The target was a nucleotide-diphospho-sugar transferase domain-containing protein from Paenibacillus.

Target sequence: MVFMVSYATARFYKSQKKLRRSALQYGVDQVIPIRDKDLASTSFYEKNKKILQQPRGGGYWLWKPYIIFKAMSKAKENDMIIYSDSGMEVIRPLDPLIDICKRQGGIMLFRAHNLLNKAWTKRDCFALMKCDSEDYWNAEQLMGSFCLFMNNQKNKAFVKEWLTYCLDERILTDIANQCGLNNFPEFKDHRHDQSVLSLLAVKHKIEVYRAPCQHGDRYKIQKFRHAGECSSYAAKPYKNSPYGTLLNHHRKKD

Starting minibinder sequence: SEERLYSRLQFVVEFHIDMGSSFKSLEEKFGMTLEEVREKLARGRGITIAQVREFLRLLNESDD

Here is the predicted structure of the unmutated complex.
Amino acid sequence: MVFMVSYATARFYKSQKKLRRSALQYGVDQVIPIRDKDLASTSFYEKNKKILQQPRGGGYWLWKPYIIFKAMSKAKENDMIIYSDSGMEVIRPLDPLIDICKRQGGIMLFRAHNLLNKAWTKRDCFALMKCDSEDYWNAEQLMGSFCLFMNNQKNKAFVKEWLTYCLDERILTDIANQCGLNNFPEFKDHRHDQSVLSLLAVKHKIEVYRAPCQHGDRYKIQKFRHAGECSSYAAKPYKNSPYGTLLNHHRKKD
Amino acid sequence: SEERLYSRLQFVVEFHIDMGSSFKSLEEKFGMTLEEVREKLARGRGITIAQVREFLRLLNESDD
């Protein structure tokens, strides 16, 4: 079975409904739309209120690894769990991604393209995750907006690790670094849950794929510079990512 | 397949009960609570395929 989990605050309920409709049309068996009011009633919210009450990312996106893990906890062995931001629309069948995910160990993560970890990850995140070395610094950020997990014990453990690191406010939030080391000179901002995911992908040697939305299509066809990033990247297509554009990353006020 | 529809409902019901989600409007319209649906699913054929389809339809059309 293929399940999709999404999350929305009140401003995005309409976008979440649009995502649900498009996902059901293109190969998702069932969608679980979680809202901010649903999360607020949970014991998880009460235990983590210090982080979750903060307005940025509706609690620094801490809810994201939590709702993914909860979905995996209720799914059967070998079910597919897809997370998608509510600002996505599914525009073509997801079968190519589902098939690759199953063949390649059951985790499918996508590059955010041309965003280096050292520019987009706070130093405490590197240090406290024990990921403070060149291989981590120089890797690209991954999309926190769309990912696939085949449900098994190994992949549940990966998502649980993601959640566990995100529970640490020194790792997740914008509080000042406490590890005794400064951010890199290139540092622009912290990507929170996405930065944790990006470091875990390097740690566990997870294969990374070209983004399945219009942003990844640009990397498939032509070389271009991404604003606010190191300006160079290869013009070559990702050999492991033969699929076309399957998602539209639309503007929220649609 | 009917087995897939029962499995979809099982997942949705278990997830929302565990989350503590409120579906009072949906439950009133369907005529059963999520807890009642879970119990009937556990018995195997305590809920008809027509009821499974109706609940999934109502869920996918919910405005709440």

Every structure and binding outcome described here came from computation, not from experimental measurement.

In step 1, when R8E+F11Y was introduced into the starting design, predicted binding to the target was weakened. In the binder's first helix, R8 had hydrogen-bonded to target Q30 and the backbone of D29, while F11 had nestled among target F3, I32, A71, K74 and A75. The variant could not be placed reliably on the target, so its contacts were unknown. A carboxylate near an aspartate and a hydroxyl in a mostly nonpolar pocket were both plausible liabilities. The starting design remained the template, meaning the best design so far, on which the next variant was built.

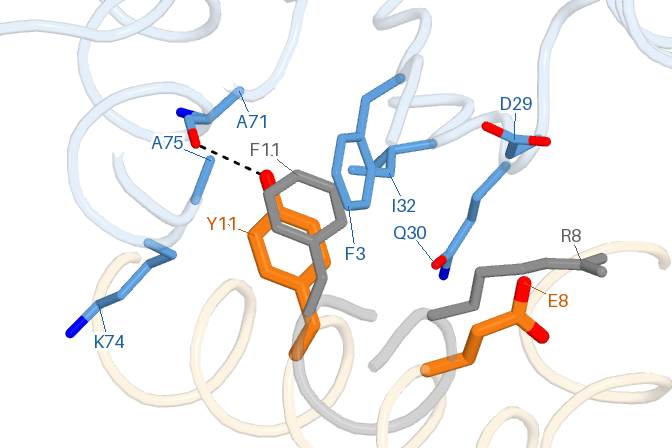
R8E+F11Y near target F3, D29, Q30, I32 and A71, with old side chains in gray, new ones in orange and target residues in blue. Each close-up shows one of several predicted models, with close polar atoms joined by dashes; the text counts only contacts that most of the models share.

Step 2 concerned S7R+R8K, with which the binder was predicted to hold the target far more tightly. On helix 1, S7 had hydrogen-bonded to target K76. The longer R7 lay against target M1 and K76 and formed a salt bridge with D79, which probably outweighed the nearby positive charge of K76. Binder K8 kept most of the arginine's contacts but lost the hydrogen bond to target Q30, and binder E14 now met target K74. Both substitutions entered the template.

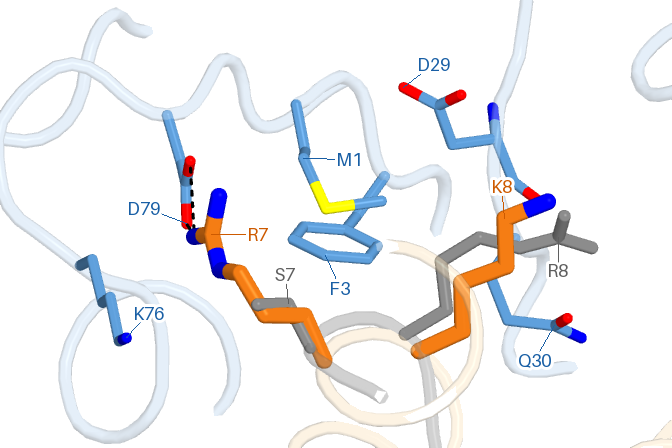
S7R+R8K beside target M1, D29, Q30, K76 and D79.

Step 3 made E14Y+F15I, and the computed consequence for complex formation was a loss. Binder E14 had rested against target K74, whereas Y14 found no lasting partner. Next to it on helix 1, I15 kept target I32 and A71 and added K74, but did not reach I34 and K70 as the phenyl ring had. The salt bridge from binder D18 to target K74 also disappeared. The short, branched isoleucine may have fitted poorly, although either substitution could have been responsible. Neither was kept.

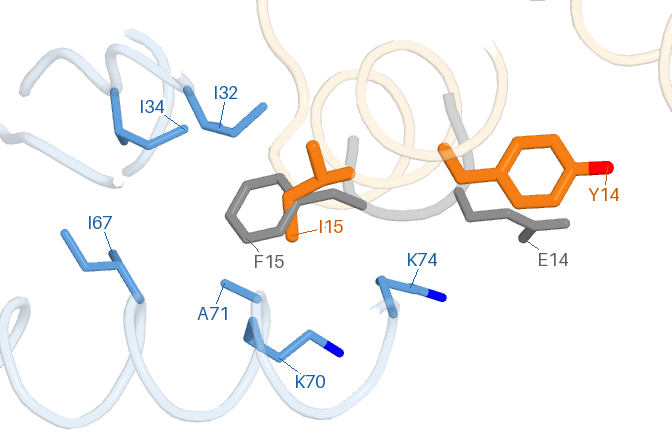
E14Y+F15I with target I32, I34, K70, A71 and K74.

Swapping in E14K+E61P at step 4 gave a weaker predicted binder, so the template stood. Binder K14 still touched target K74 and even hydrogen-bonded to its backbone, but it brought like charges together. In helix 4, P61 only grazed target R20, as E61 had, yet its neighbors N60 and S62 lost their backbone hydrogen bonds to that arginine. Proline restricts the backbone and lacks an amide hydrogen, so it may have distorted the end of the helix.

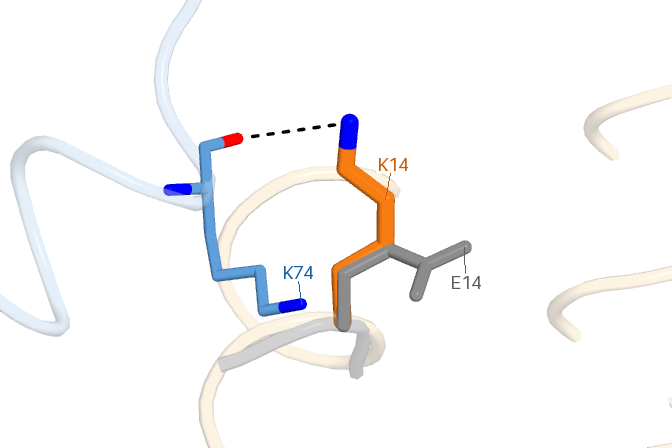
E14K next to target K74.

Once R7E+N60H was made in step 5, the modelled interaction was severely undermined. Binder E7 formed a salt bridge with target K76 but gave up the arginine's contacts with M1 and D79. On helix 4, N60 had touched target L24 and hydrogen-bonded to Q30 and, through its backbone, to R20. H60 engaged only R20, and binder L59 and S62 lost their backbone bonds to that residue. Disturbing both helices at once could explain the size of the loss, and the pair was discarded.

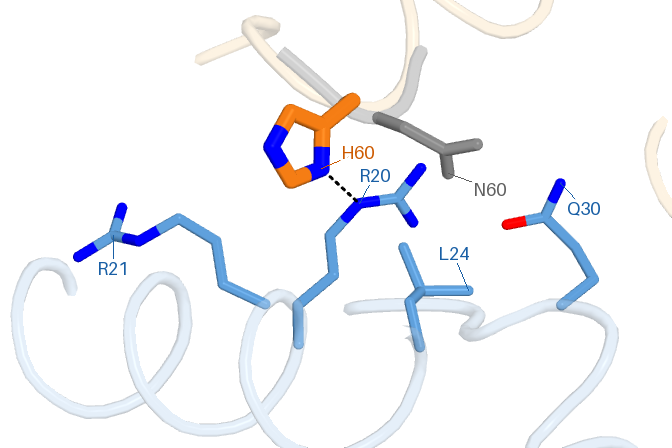
N60H among target R20, R21, L24 and Q30.

The L59Y variant of step 6 was predicted to be better able to bind the target. In helix 4, L59 had offered only a backbone hydrogen bond to target R20. Y59 instead lay across the target strand at Q30, I32 and P33, and binder M19 gained contact with target L39. Because the substitution came alone, the gain belonged to it, probably because a broad aromatic ring covered surface that leucine had not. L59Y joined the template.

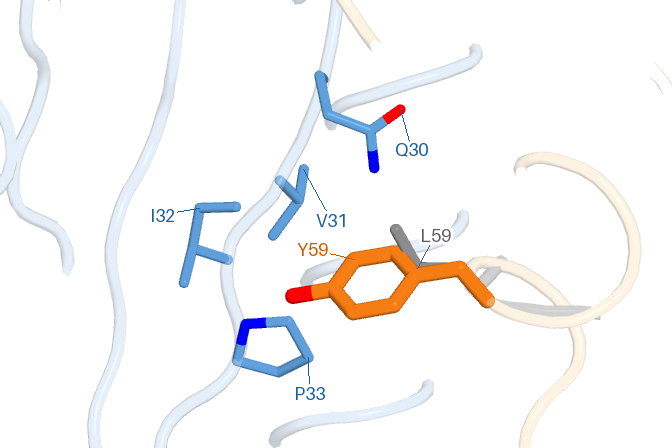
L59Y alongside target Q30, V31, I32 and P33.

When F23Y was introduced into the template in step 7, predicted binding was essentially unchanged. F23, in a binder loop, had made no persistent contact with the target, and Y23 merely brushed target P33 and D38. The added hydroxyl apparently found little to do at this edge of the interface, and the template stayed as it was.

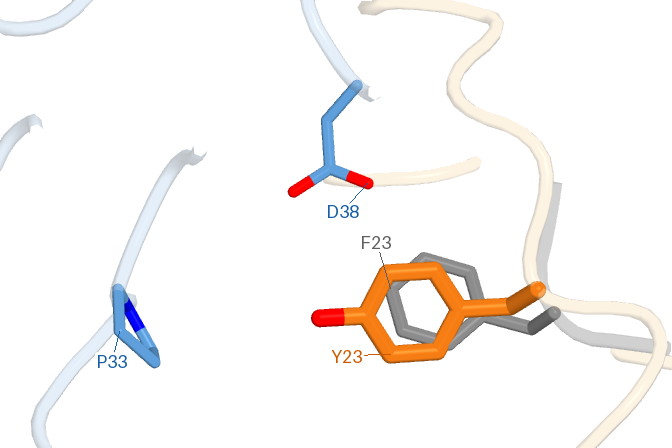
F23Y near target P33 and D38.

As for F11L+D63L in step 8, the binder was computed to hold the target far more loosely. L11 stayed in the phenylalanine's pocket but no longer reached target A71. In the binder's tail, L63 exchanged a salt bridge with target K17 and a backbone bond to R35 for contact with R20 and P33. Binder V12 and Y59 both came away from target I32, and new salt bridges from binder D64 to target R20 and R21 did not compensate. An underfilled pocket, a shifted tail or both may have been to blame, and the pair was dropped.

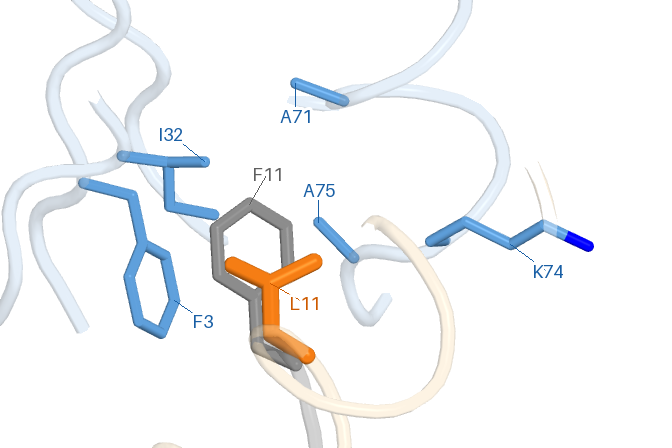
F11L among target F3, I32, A71, K74 and A75.

Step 9 brought M19L+I47L, which made no real difference to predicted complex formation. At the end of helix 1, M19 had touched target I34, L39 and T42, while L19 retained only T42. Binder loop position 47 had no stable contact with either side chain. The methionine's extra contacts therefore seemed to be worth little, and the template was unchanged.

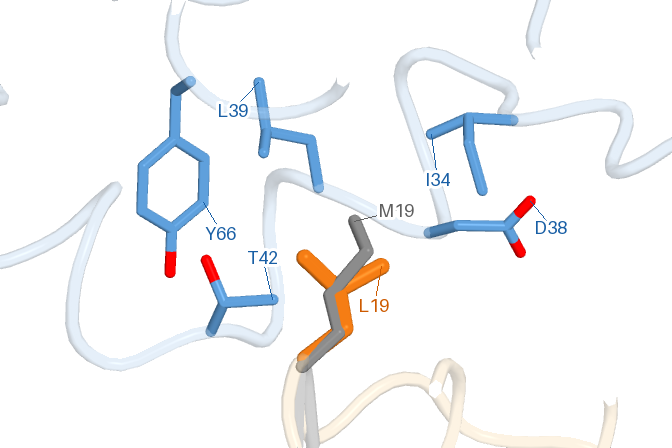
M19L with target I34, D38, L39, T42 and Y66.

Swapping in R7V+D18E at step 10 left a binder expected to be weaker. V7 still leaned on target K76, but it was too short to reach M1 and had no charge to pair with D79. Farther along helix 1, E18 reproduced the aspartate's salt bridges with target K70 and K74. The contacts thus pointed to the loss of R7, though a cost from the more flexible glutamate could not be excluded. Neither substitution was carried forward.

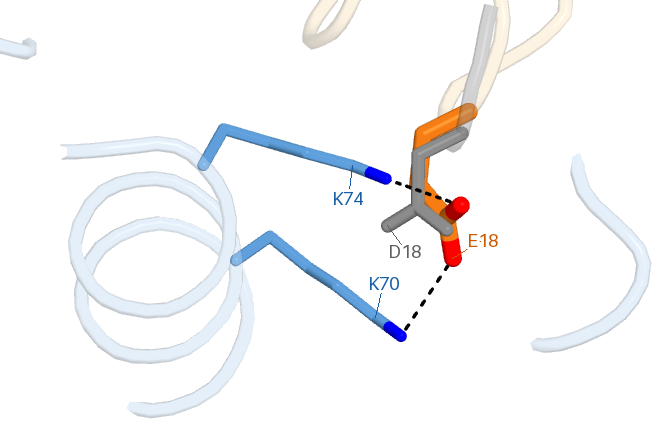
D18E beside target K70 and K74.

Once K8R+F11M was made in step 11, the predicted interaction was preserved at about the template's level. Binder R8 regained the hydrogen bond to target Q30, and M11 touched the same target residues as F11, including A71. Elsewhere, binder V12 and Y59 lost target I32, while binder M19 gained target Y66. Flexible methionine appeared to span the pocket where leucine had fallen short, although R8 might have masked a small cost. The template kept K8 and F11.

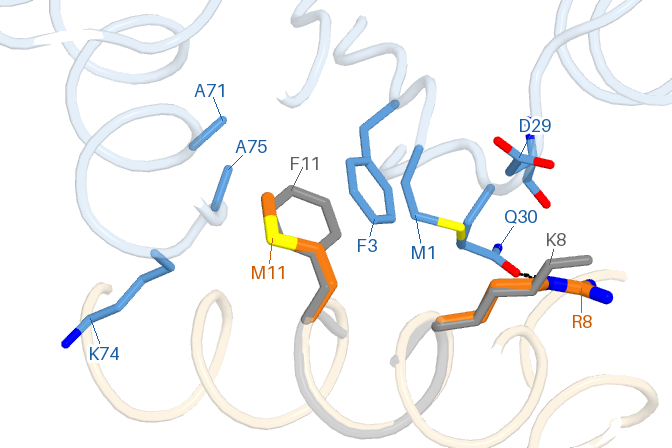
K8R+F11M with target M1, F3, D29, Q30, A71, K74 and A75.

The K40R variant of step 12 was predicted to be just as able to bind as the template. Position 40 lay on binder helix 3, where neither lysine nor arginine engaged the target. An exchange that conserved charge away from the interface had little evident means of affecting it, and it was not adopted.

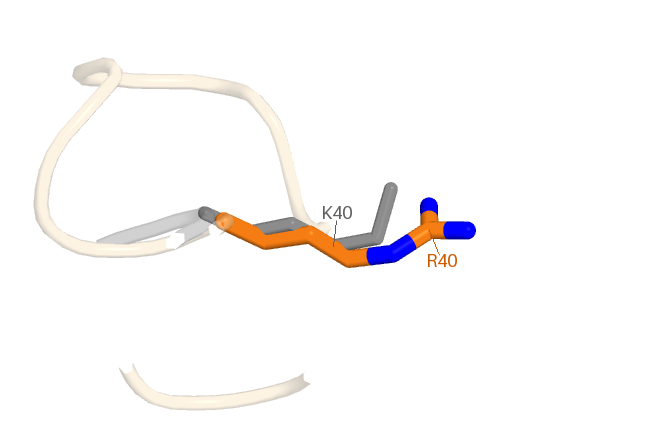
K40R on the binder, with no target residue close enough to be drawn.

When F15M+F23Y was introduced in step 13, predicted binding improved. Binder M15 kept target I32, K70 and A71 and traded I34 for K74, while Y23 only skimmed target P33 and R35. Along helix 1, E14 gained a salt bridge with target K74, H16 met target I32, and M19 moved from target L39 and T42 to Y66. Binder Y59 lost target P33. Since F23Y alone had been neutral on this same template, methionine was the likely source of the gain, perhaps by letting the helix settle differently, though the two could have cooperated. Both entered the template.

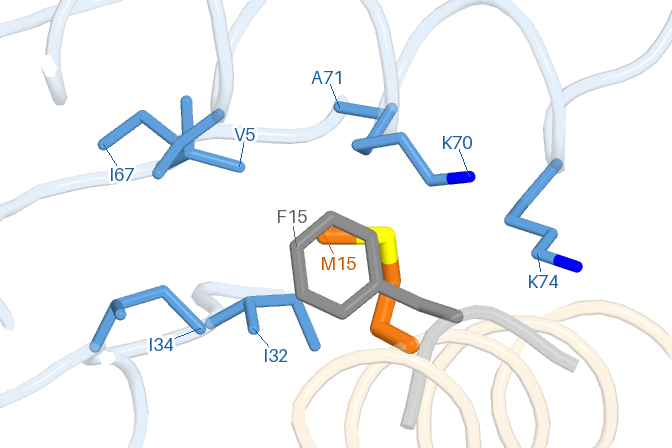
F15M among target I32, I34, K70, A71 and K74.

Step 14 concerned K8R alone, and the variant was modelled to bind much like the template. Binder K8 had lain against target M1 and D29. Arginine added contact with target Q30 and hydrogen bonds to Q30 and the D29 backbone, while binder M19 shifted from target K70 toward L39 and T42. Surface hydrogen bonds compete with water, which may explain why they brought no benefit. K8 stayed, and the result suggested that S7R had supplied most of the gain in step 2.

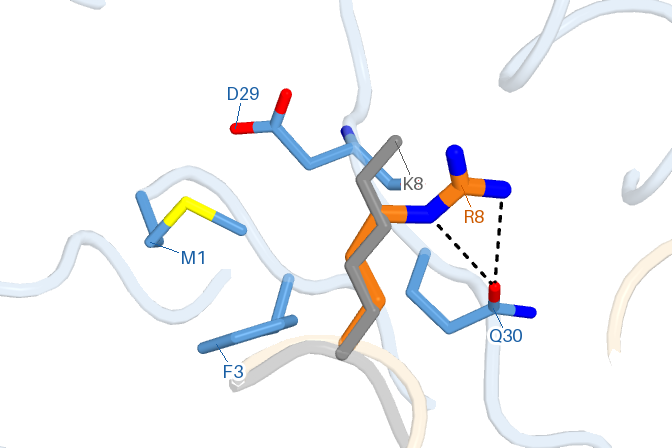
K8R near target M1, F3, D29 and Q30.

Step 15 made S21Y+N60W, and the predicted consequence for the complex was a large loss. In a binder loop, S21 had hydrogen-bonded to target D38; Y21 made only glancing contacts, and neighboring G20 lost its backbone bond to target S41. Binder W60 kept the backbone bond to target R20 but lost L24 and Q30, and binder S62 let go of R20. Bulky rings seemed ill suited to replace these small polar side chains, though their separate costs were unknown. The pair was rejected.

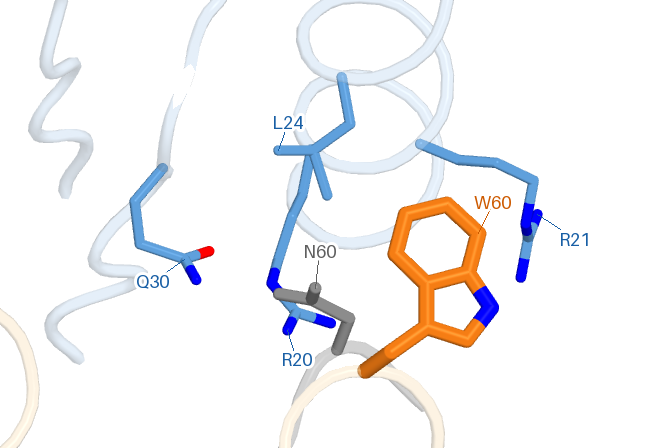
N60W with target R20, R21, L24 and Q30.

Swapping in N60Y+D64S at step 16 produced a weaker binder in the prediction. Binder Y60 preserved the asparagine's interactions and added packing against target R20 and Q30. At the binder's C terminus, S64 kept a backbone bond to target R35 but lost the one to K37. The contacts did not clearly explain the outcome; removing a negative charge near basic residues, or crowding position 60, might have contributed. The template was retained.

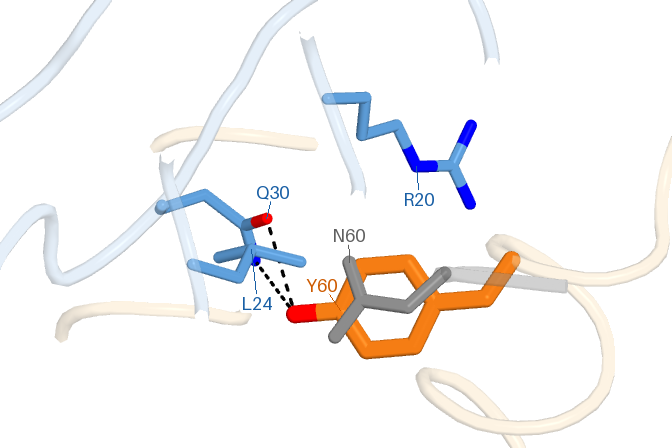
N60Y beside target R20, L24 and Q30.

Once R4A+D63Q was made in step 17, the computed interaction remained about as strong as the template's. Near the start of helix 1, A4 still touched target M1 but lost the salt bridge with D29. Binder Q63 gave up the bridge with target K17 and lay against R20 and P33. Other contacts rearranged, including a new hydrogen bond from binder S22 to target D38. These peripheral salt bridges appeared dispensable or readily offset, which also cast suspicion on F11L in step 8. The variant was not adopted.

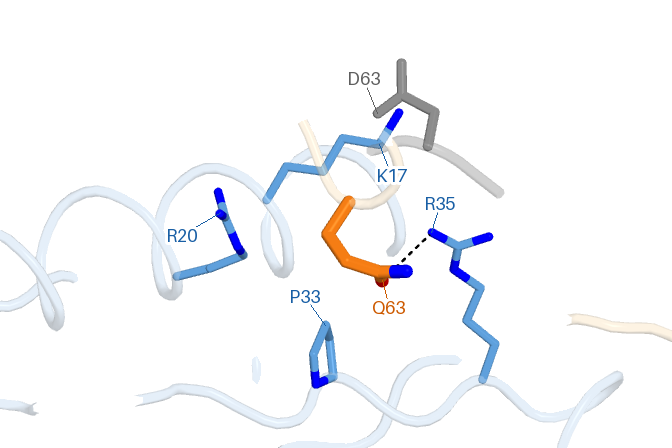
D63Q among target K17, R20, P33 and R35.

The highest-ranked design in the series was the template from step 13, which carried S7R+R8K+F15M+F23Y+L59Y. Its interface was modelled with confidence, and it was predicted to bind far better than the start.

Final sequence: SEERLYRKLQFVVEMHIDMGSSYKSLEEKFGMTLEEVREKLARGRGITIAQVREFLRLYNESDD

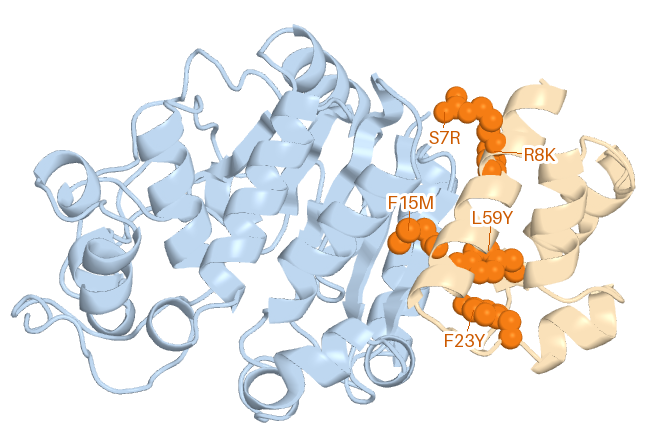
The whole final complex, with the target in pale blue, the binder in pale orange and side chains that differ from the start as orange spheres.

Overall, the predictions favored a binder whose first helix laid nonpolar side chains over target F3, I32, A71 and A75. Phenylalanine or methionine served at binder position 11 and methionine did best at 15, whereas variants with leucine or tyrosine at 11, or isoleucine at 15, fared worse. Around that core, the favored designs had arginine at 7 reaching target D79, and acidic residues at 14 and 18 facing the patch formed by target K70 and K74. Either lysine or arginine suited position 8.

On helix 4, the predictions favored tyrosine at 59 against the target strand and asparagine at 60, with a backbone able to hydrogen-bond to target R20. Binder positions 4, 19, 23, 40 and 47 tolerated the changes tried. The choices to avoid, with the caution that each was seen only alongside another substitution, were branched side chains at 11 and 15, loss of the arginine at 7 or the glutamate at 14, aromatic rings at 21 or 60, and proline at 61.